The binder covers a helical surface of a GatB/YqeY domain-containing protein from Bacillota. One stretch of this surface offers a methionine and an alanine among basic side chains, and another mixes leucines, alanines and a phenylalanine with charged groups. The binder is a 69-residue minibinder.

Target sequence: MSTKERLTEDMKQAMKDKEAGKLRLSVIRMVRASIKNVEIDRKKELAEEEVLDVLAKELKLRRDAMAEFEKANRLDLVENLEKEVAVLMAYLPQQLTEEEVRVFVADAVQETQASTAKDMGKVMAALMPKVKGRADGKLVNTIVREMLNN

Starting binder sequence: MTAKELYKKAKRDVKEAKRAFKEGEEPDPEPVEMAEARLELLKQLTGYTPKNPNPPEGIEQFVREVQAQ

Predicted starting complex, target first:
């Protein structure tokens, strides 16, 4: 079952769950709208991989907003976004922690015998099959650069 | 645009989409659904509503980045 099909079925179930499904319904509606916006912009239906990219962007967006709310001491807003993140994560591959990404990066650096920033392409080529869709691309790039530019 | 201005624009978009649907100018209900989802997203990302009009400092820069996507 595709992710778009799962979202549709889960939307129907959340509507049936009334009050208990309100948060999940809200998140699913926001995600479906984001997918549709991209389809309109690209003038095509999105493939499964492209749908997952939209979901990953939705996840990142909320995590970035949580960081802003934390800086402002608005932990009440952080708590609300944490609940939305939990809903989104059900549709994505299990996301890697920063520590897990560091392990994958270290393995890729060793595997390719990389030592300088000029080796970035080799490291990324070995790394991407293992982390694609499971980690923020900016985080991955930051850690690779850090390990290659000591 | 401020968080207040973004909220008001999104609210107006919802009202306009609902009017167009009710009056038969737009037979598809999807634009209403999309407008409502955008309003809800803005509320979640800014923390702004008329009853809570003090968004966190710096949130407007974050929202501008979202709008640039």

Every structure and binding outcome here comes from computational prediction, and none from measurement. Each variant is built on the best design so far and compared with it.

## Variant 1: M34Y

M34, in the binder's second helix, lies against target K36 and N37. Replacing it with tyrosine is predicted to be neutral, so the starting design stays. The binder docks differently, with Y34 touching target L61 and hydrogen bonding to D64. These new contacts belong to another binding arrangement and bring no apparent net gain.

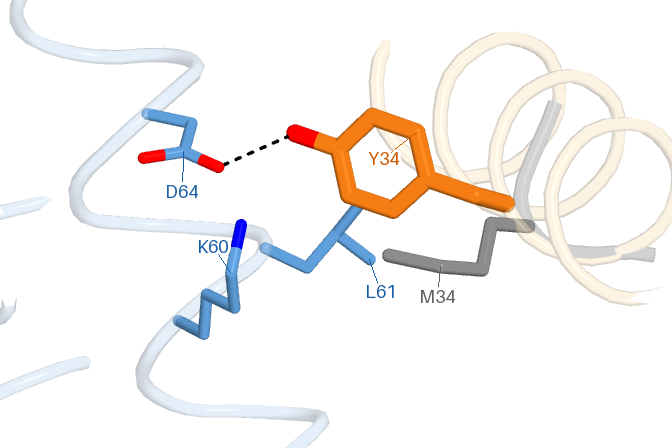
M34Y near target K60, L61 and D64, with the old binder laid onto the new pose, the old side chain gray, the new one orange and target residues blue. Only one of the repeated predictions is pictured each time, with dashes for its possible hydrogen bonds; the text goes by what most predictions agree on, which may be fewer bonds.

## Variant 2: P56Y

P56 sits in the loop before the binder's third helix and rests against target F69, A72 and L77. With tyrosine here, predicted binding is essentially unchanged, and the change is not kept. The binder again shifts position, and Y56 finds no lasting partner. The contacts do not explain why giving up this nonpolar patch costs so little.

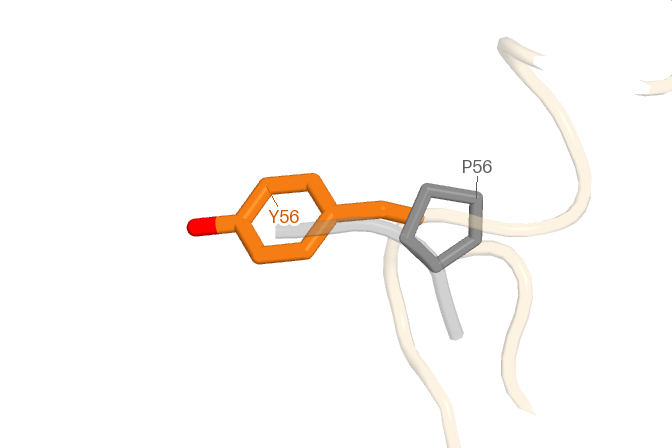
P56Y, with the old binder laid onto the new pose and no target residue close enough to draw.

## Variant 3: M34Y and F62I

This variant pairs M34Y, at the position facing target K36 and N37, with F62I in the third helix, where the phenylalanine touches target D64, A65 and E68. It is expected to be a stronger binder, and both changes carry forward.

Y34 now lies along target A33 and K36, while I62 keeps D64 and A65. Binder Q44 gains a hydrogen bond to target N80, L45 reaches target R62, and E65 forms a salt bridge with target K60. Binder E30 loses target K36, and P56 loses target L77. Since M34Y alone was neutral, F62I seems to matter, at least alongside the tyrosine. A smaller side chain may let the helices settle more closely.

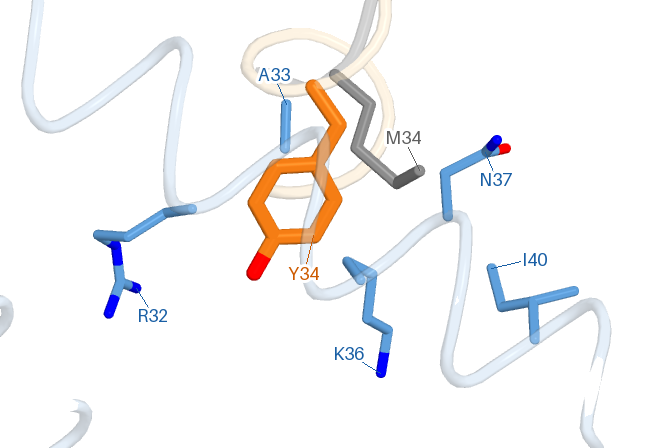
M34Y beside target R32, A33, K36, N37 and I40.

## Variant 4: E65Y

Besides pairing with target K60, binder E65 in the third helix touches target L61 and sits near the like-charged D64. Tyrosine in its place is predicted to weaken binding greatly and is dropped. No reliable bound arrangement emerges. Removing the repulsion from D64 is evidently not enough, perhaps because a neutral, bulky ring suits this charged surface poorly.

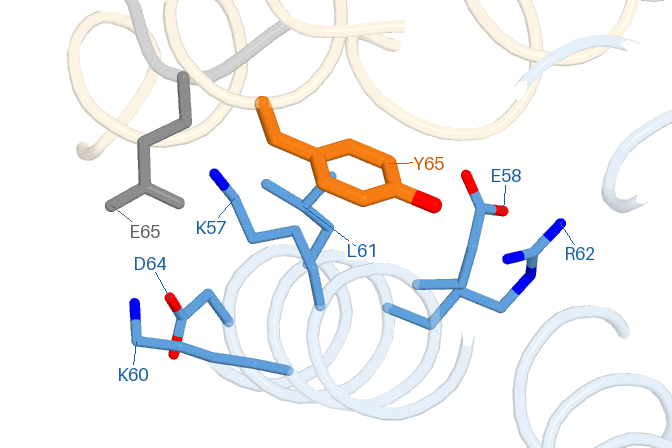
E65Y laid onto the earlier design's pose, near target K57, K60, L61 and D64.

## Variant 5: Q44H

Q44, late in the binder's second helix, contacts target M30 and E84 and hydrogen bonds to N80. The change to histidine is computed to be favorable and is kept.

H44 lies against target E84 and hydrogen bonds to it. An imidazole can donate a hydrogen bond to a carboxylate and is more rigid than a glutamine side chain, which may help fix this end of the helix. Hydrogen bonds also appear from binder E40 to target S26 and, through backbone, between binder E65 and target K57.

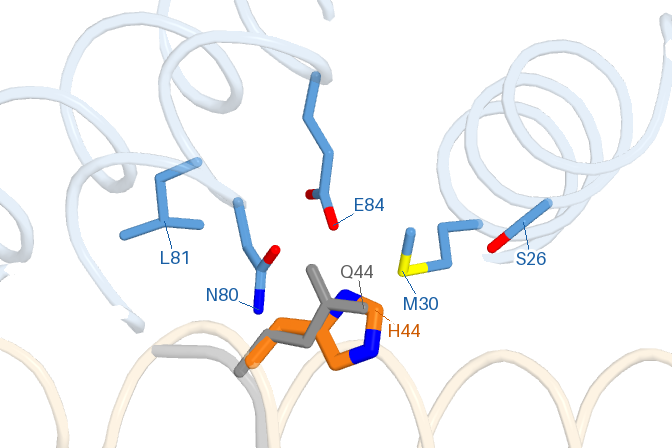
Q44H with target S26, M30, N80, L81 and E84.

## Variant 6: L45R

The binder's neighboring L45 nestles against target L61 and R62. The arginine variant is expected to be a much weaker binder, so leucine stays. The model cannot place this variant with confidence. Arginine likely spoils a nonpolar contact while bringing positive charge close to target R62.

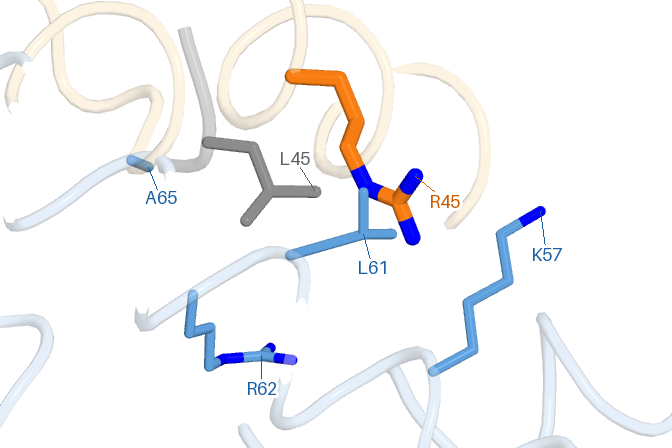
L45R laid onto the earlier design's pose, beside target K57, L61, R62 and A65.

## Variant 7: T46Y

T46, at the end of the binder's second helix, only grazes target F69. Substituting tyrosine is predicted to be strongly deleterious and is discarded. No dependable complex results. An aromatic neighbor can invite ring stacking, but there may be too little room here, or threonine may help terminate the helix.

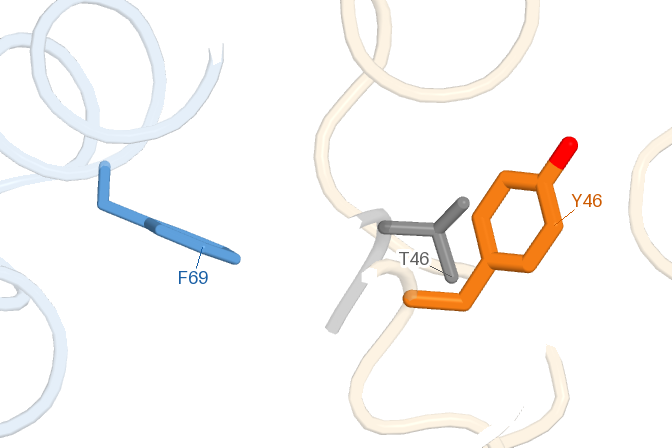
T46Y next to target F69.

## Variant 8: E65P

Binder E65 now has a backbone hydrogen bond with target K57, along with its K60 salt bridge and L61 contact. Proline here is computed to be unfavorable, and glutamate is retained. The binder moves, leaving P65 without a consistent target contact. Like tyrosine, proline removes the charge. It also lacks a backbone NH and may distort the third helix.

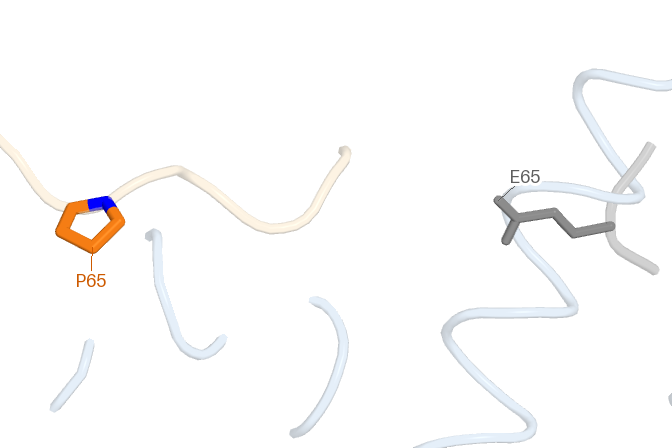
E65P, with the old binder laid onto the new pose and no target residue within drawing range.

## Variant 9: N52R and E65W

Binder N52, in the loop, brushes target R74, while E65 engages target K57, K60 and L61. Changing them to arginine and tryptophan is predicted to weaken binding, and neither is kept. The binder docks in another way, and neither new residue holds on to the target. The loss cannot be assigned to either change, although it fits the other replacements of E65.

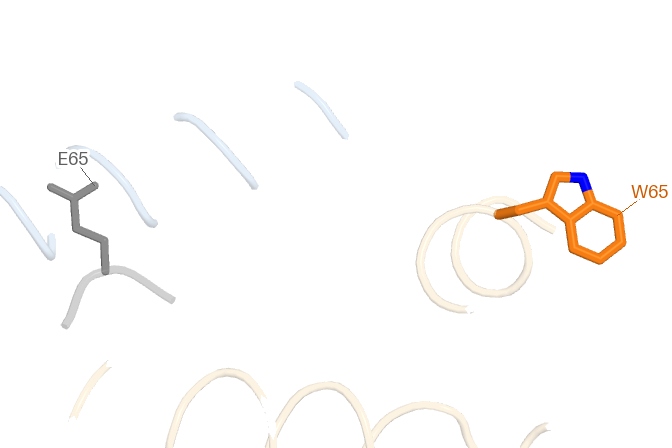
E65W, with the old binder laid onto the new pose and no target residue near enough to show.

## Variant 10: P55V

P55 is a binder loop residue with no persistent target contact. Valine here is predicted to be beneficial and joins the best design so far. V55 makes no lasting contact either, so the effect is probably indirect. Freeing the backbone from one proline ring may help the adjacent P56 sit against the target.

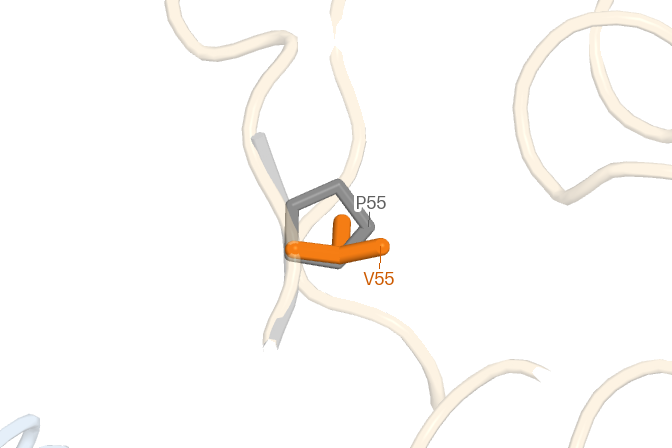
P55V, with no target residue close enough to draw.

## Variant 11: N52W

This time binder N52, with its marginal contact to target R74, is changed alone, to tryptophan. The result is expected to be a far weaker binder and is set aside. The docking changes and W52 has no steady partner. Asparagine often supports loop turns, so losing it might alter the loop here and in variant 9, though the contacts cannot establish that.

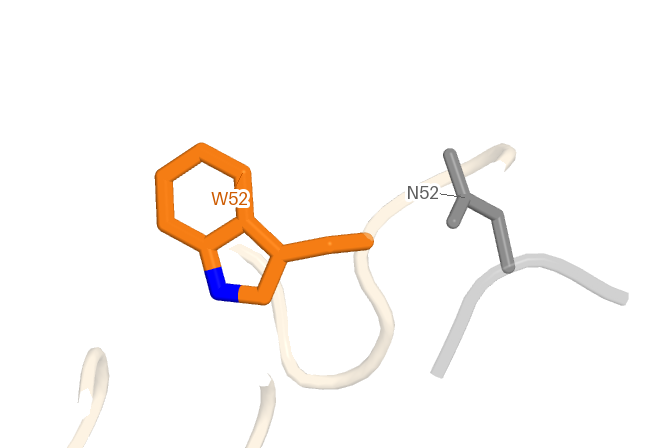
N52W, with the old binder laid onto the new pose and no nearby target residue to show.

## Variant 12: K15E

K15 lies in the binder's first helix and has no regular contact with the target. Reversing its charge is predicted to strengthen binding, and the change carries forward.

E15 also stays clear of the target. Meanwhile binder I62 loses target A65, and binder E65 loses K60 and L61, so contacts do not explain the gain. A more negative binder may suit the site's lysines and arginines. The result also suggests that the K60 salt bridge is not the whole reason E65 is hard to replace.

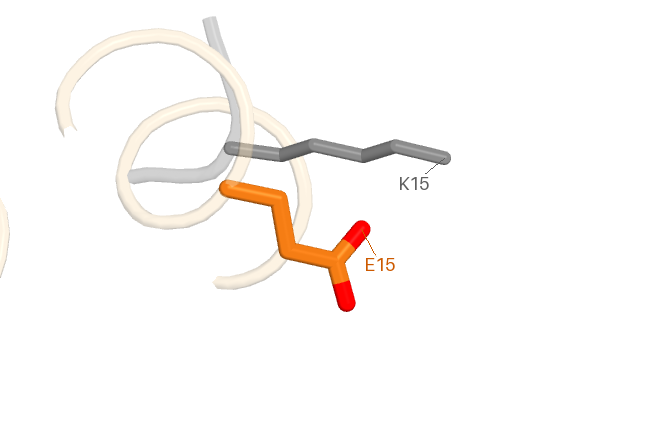
K15E, with no target residue within drawing range.

## Variant 13: E40M and I59M

Binder E40, in the second helix, hydrogen bonds to target S26 and touches M30. I59, in the third, meets target A65, E68 and F69. Changing both to methionine is computed to be highly unfavorable, and both are rejected. No convincing bound structure is found. One change removes a good hydrogen bond acceptor and the other replaces a compact, branched side chain with a flexible one. Either or both could be responsible.

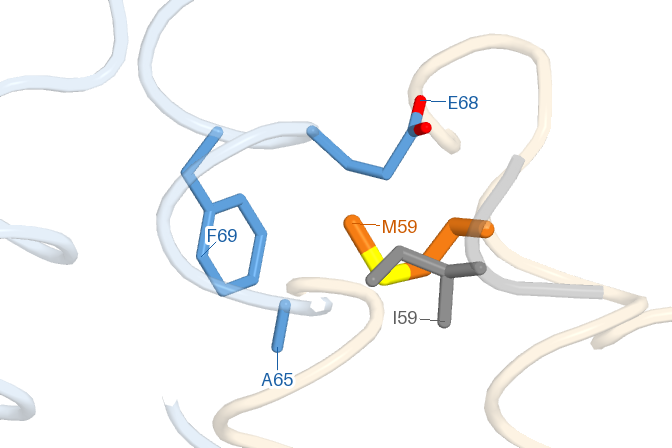
I59M beside target A65, E68 and F69.

## Variant 14: L45D

Here binder L45, still against target L61 and R62, becomes aspartate. This is predicted to be severely deleterious, and leucine stays. The model again finds no trustworthy placement, even though aspartate could in principle pair with R62. With both charge signs faring badly, the likely need is for leucine's nonpolar bulk.

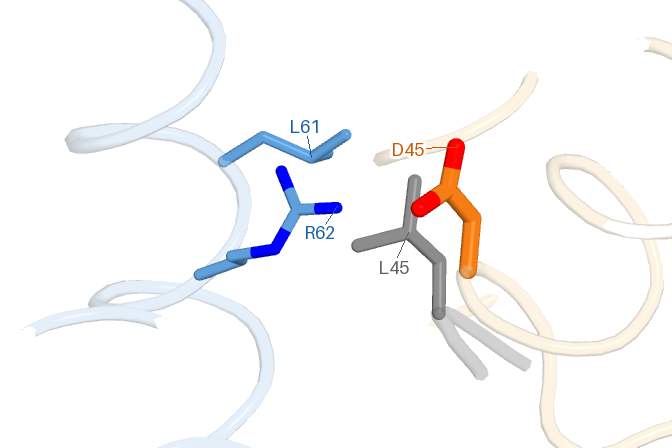
L45D next to target L61 and R62.

## Variant 15: L42I, K51A and V66L

Binder L42 in the second helix and K51 in the loop have no stable target contacts, and V66 in the third helix just reaches target L61. Together, L42I, K51A and V66L are predicted to strengthen binding, and all three are kept.

I42 and A51 remain off the target, and L66 still only skims L61. Elsewhere, binder E30 gains a salt bridge with target R32, Y34 also meets R32, and I62 regains target A65. Y34 loses a hydrogen bond to target N37, and binder R38 loosens from A33 and N37. The binder may have adjusted its internal packing, but no single change can take the credit.

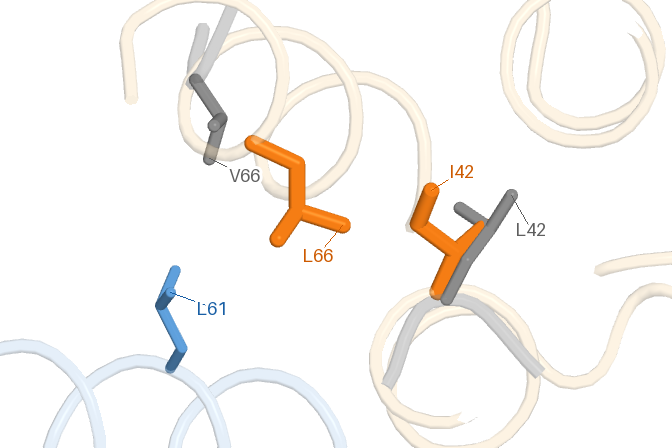
V66L and L42I, with target L61.

## Variant 16: R38Y

R38, in the binder's second helix, is now only lightly in touch with target A33 and N37. Tyrosine here is computed to be very unfavorable and is not adopted. Y38 does contact target L61, A65 and E68, with a hydrogen bond to E68, but the binder has moved. Those contacts presumably fail to compensate for the arrangement given up.

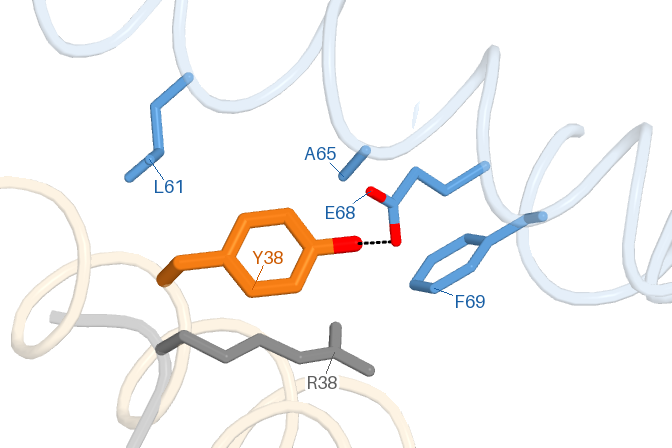
R38Y near target L61, A65, E68 and F69, with the old binder laid onto the new pose.

## Variant 17: P56Y

P56Y is tried on the updated binder, where the proline rests against target E68, F69 and A72. This variant is expected to be a much weaker binder, so proline stays. As in variant 2, the binder relocates and Y56 has no steady contact. Tyrosine seems incompatible with the original docking in both cases, and that probably costs more now that there is a better interface to lose.

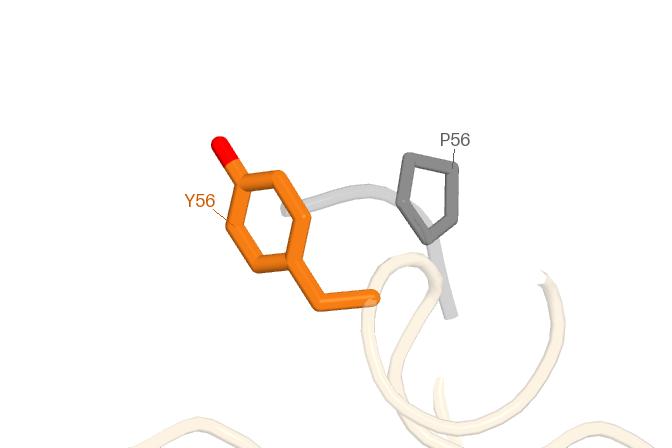
P56Y, with the old binder laid onto the new pose and no target residue near enough to draw.

## What this target wants

The best design overall is variant 15, carrying K15E, M34Y, L42I, Q44H, K51A, P55V, F62I and V66L. It is expected to be a far stronger binder than the start, and its interface is predicted with confidence.

Final binder sequence: MTAKELYKKAKRDVEEAKRAFKEGEEPDPEPVEYAEARLELIKHLTGYTPANPNVPEGIEQIVRELQAQ

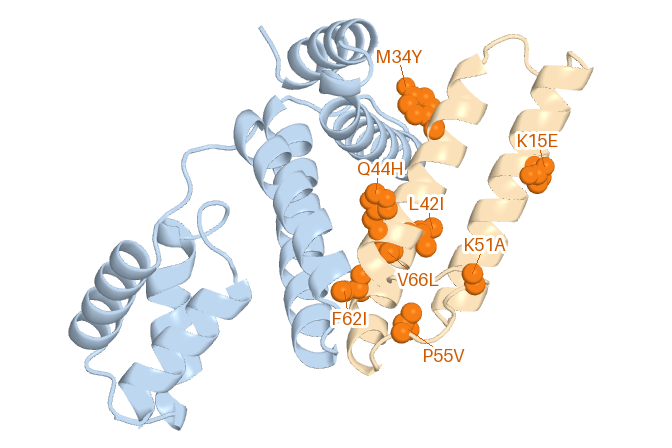
The final complex, with the target pale blue, the binder pale orange and side chains that differ from the start as orange spheres.

The predictions favor compact nonpolar side chains across the middle of the site. Binder L41 covers target M30, L45 meets L61 and R62, P56 and I59 meet F69, and I62 sits over A65. Binder Y34 lies along target R32, A33 and K36, though it helped only in combination with F62I.

Around these, the predictions favor matched polar groups: histidine at binder position 44 for target E84, and glutamate at 65 near target K57 and K60. Binder E30, E33 and E40 pair with target R32, R29 and S26 respectively, but none was tested alone. Changes off the interface, such as K15E and P55V, can also be beneficial in the model.

The predictions argue against either charge at binder position 45, proline at 65, and large aromatic rings at 38, 46, 52, 56 or 65. A light contact with the target is no promise of room for a bigger side chain.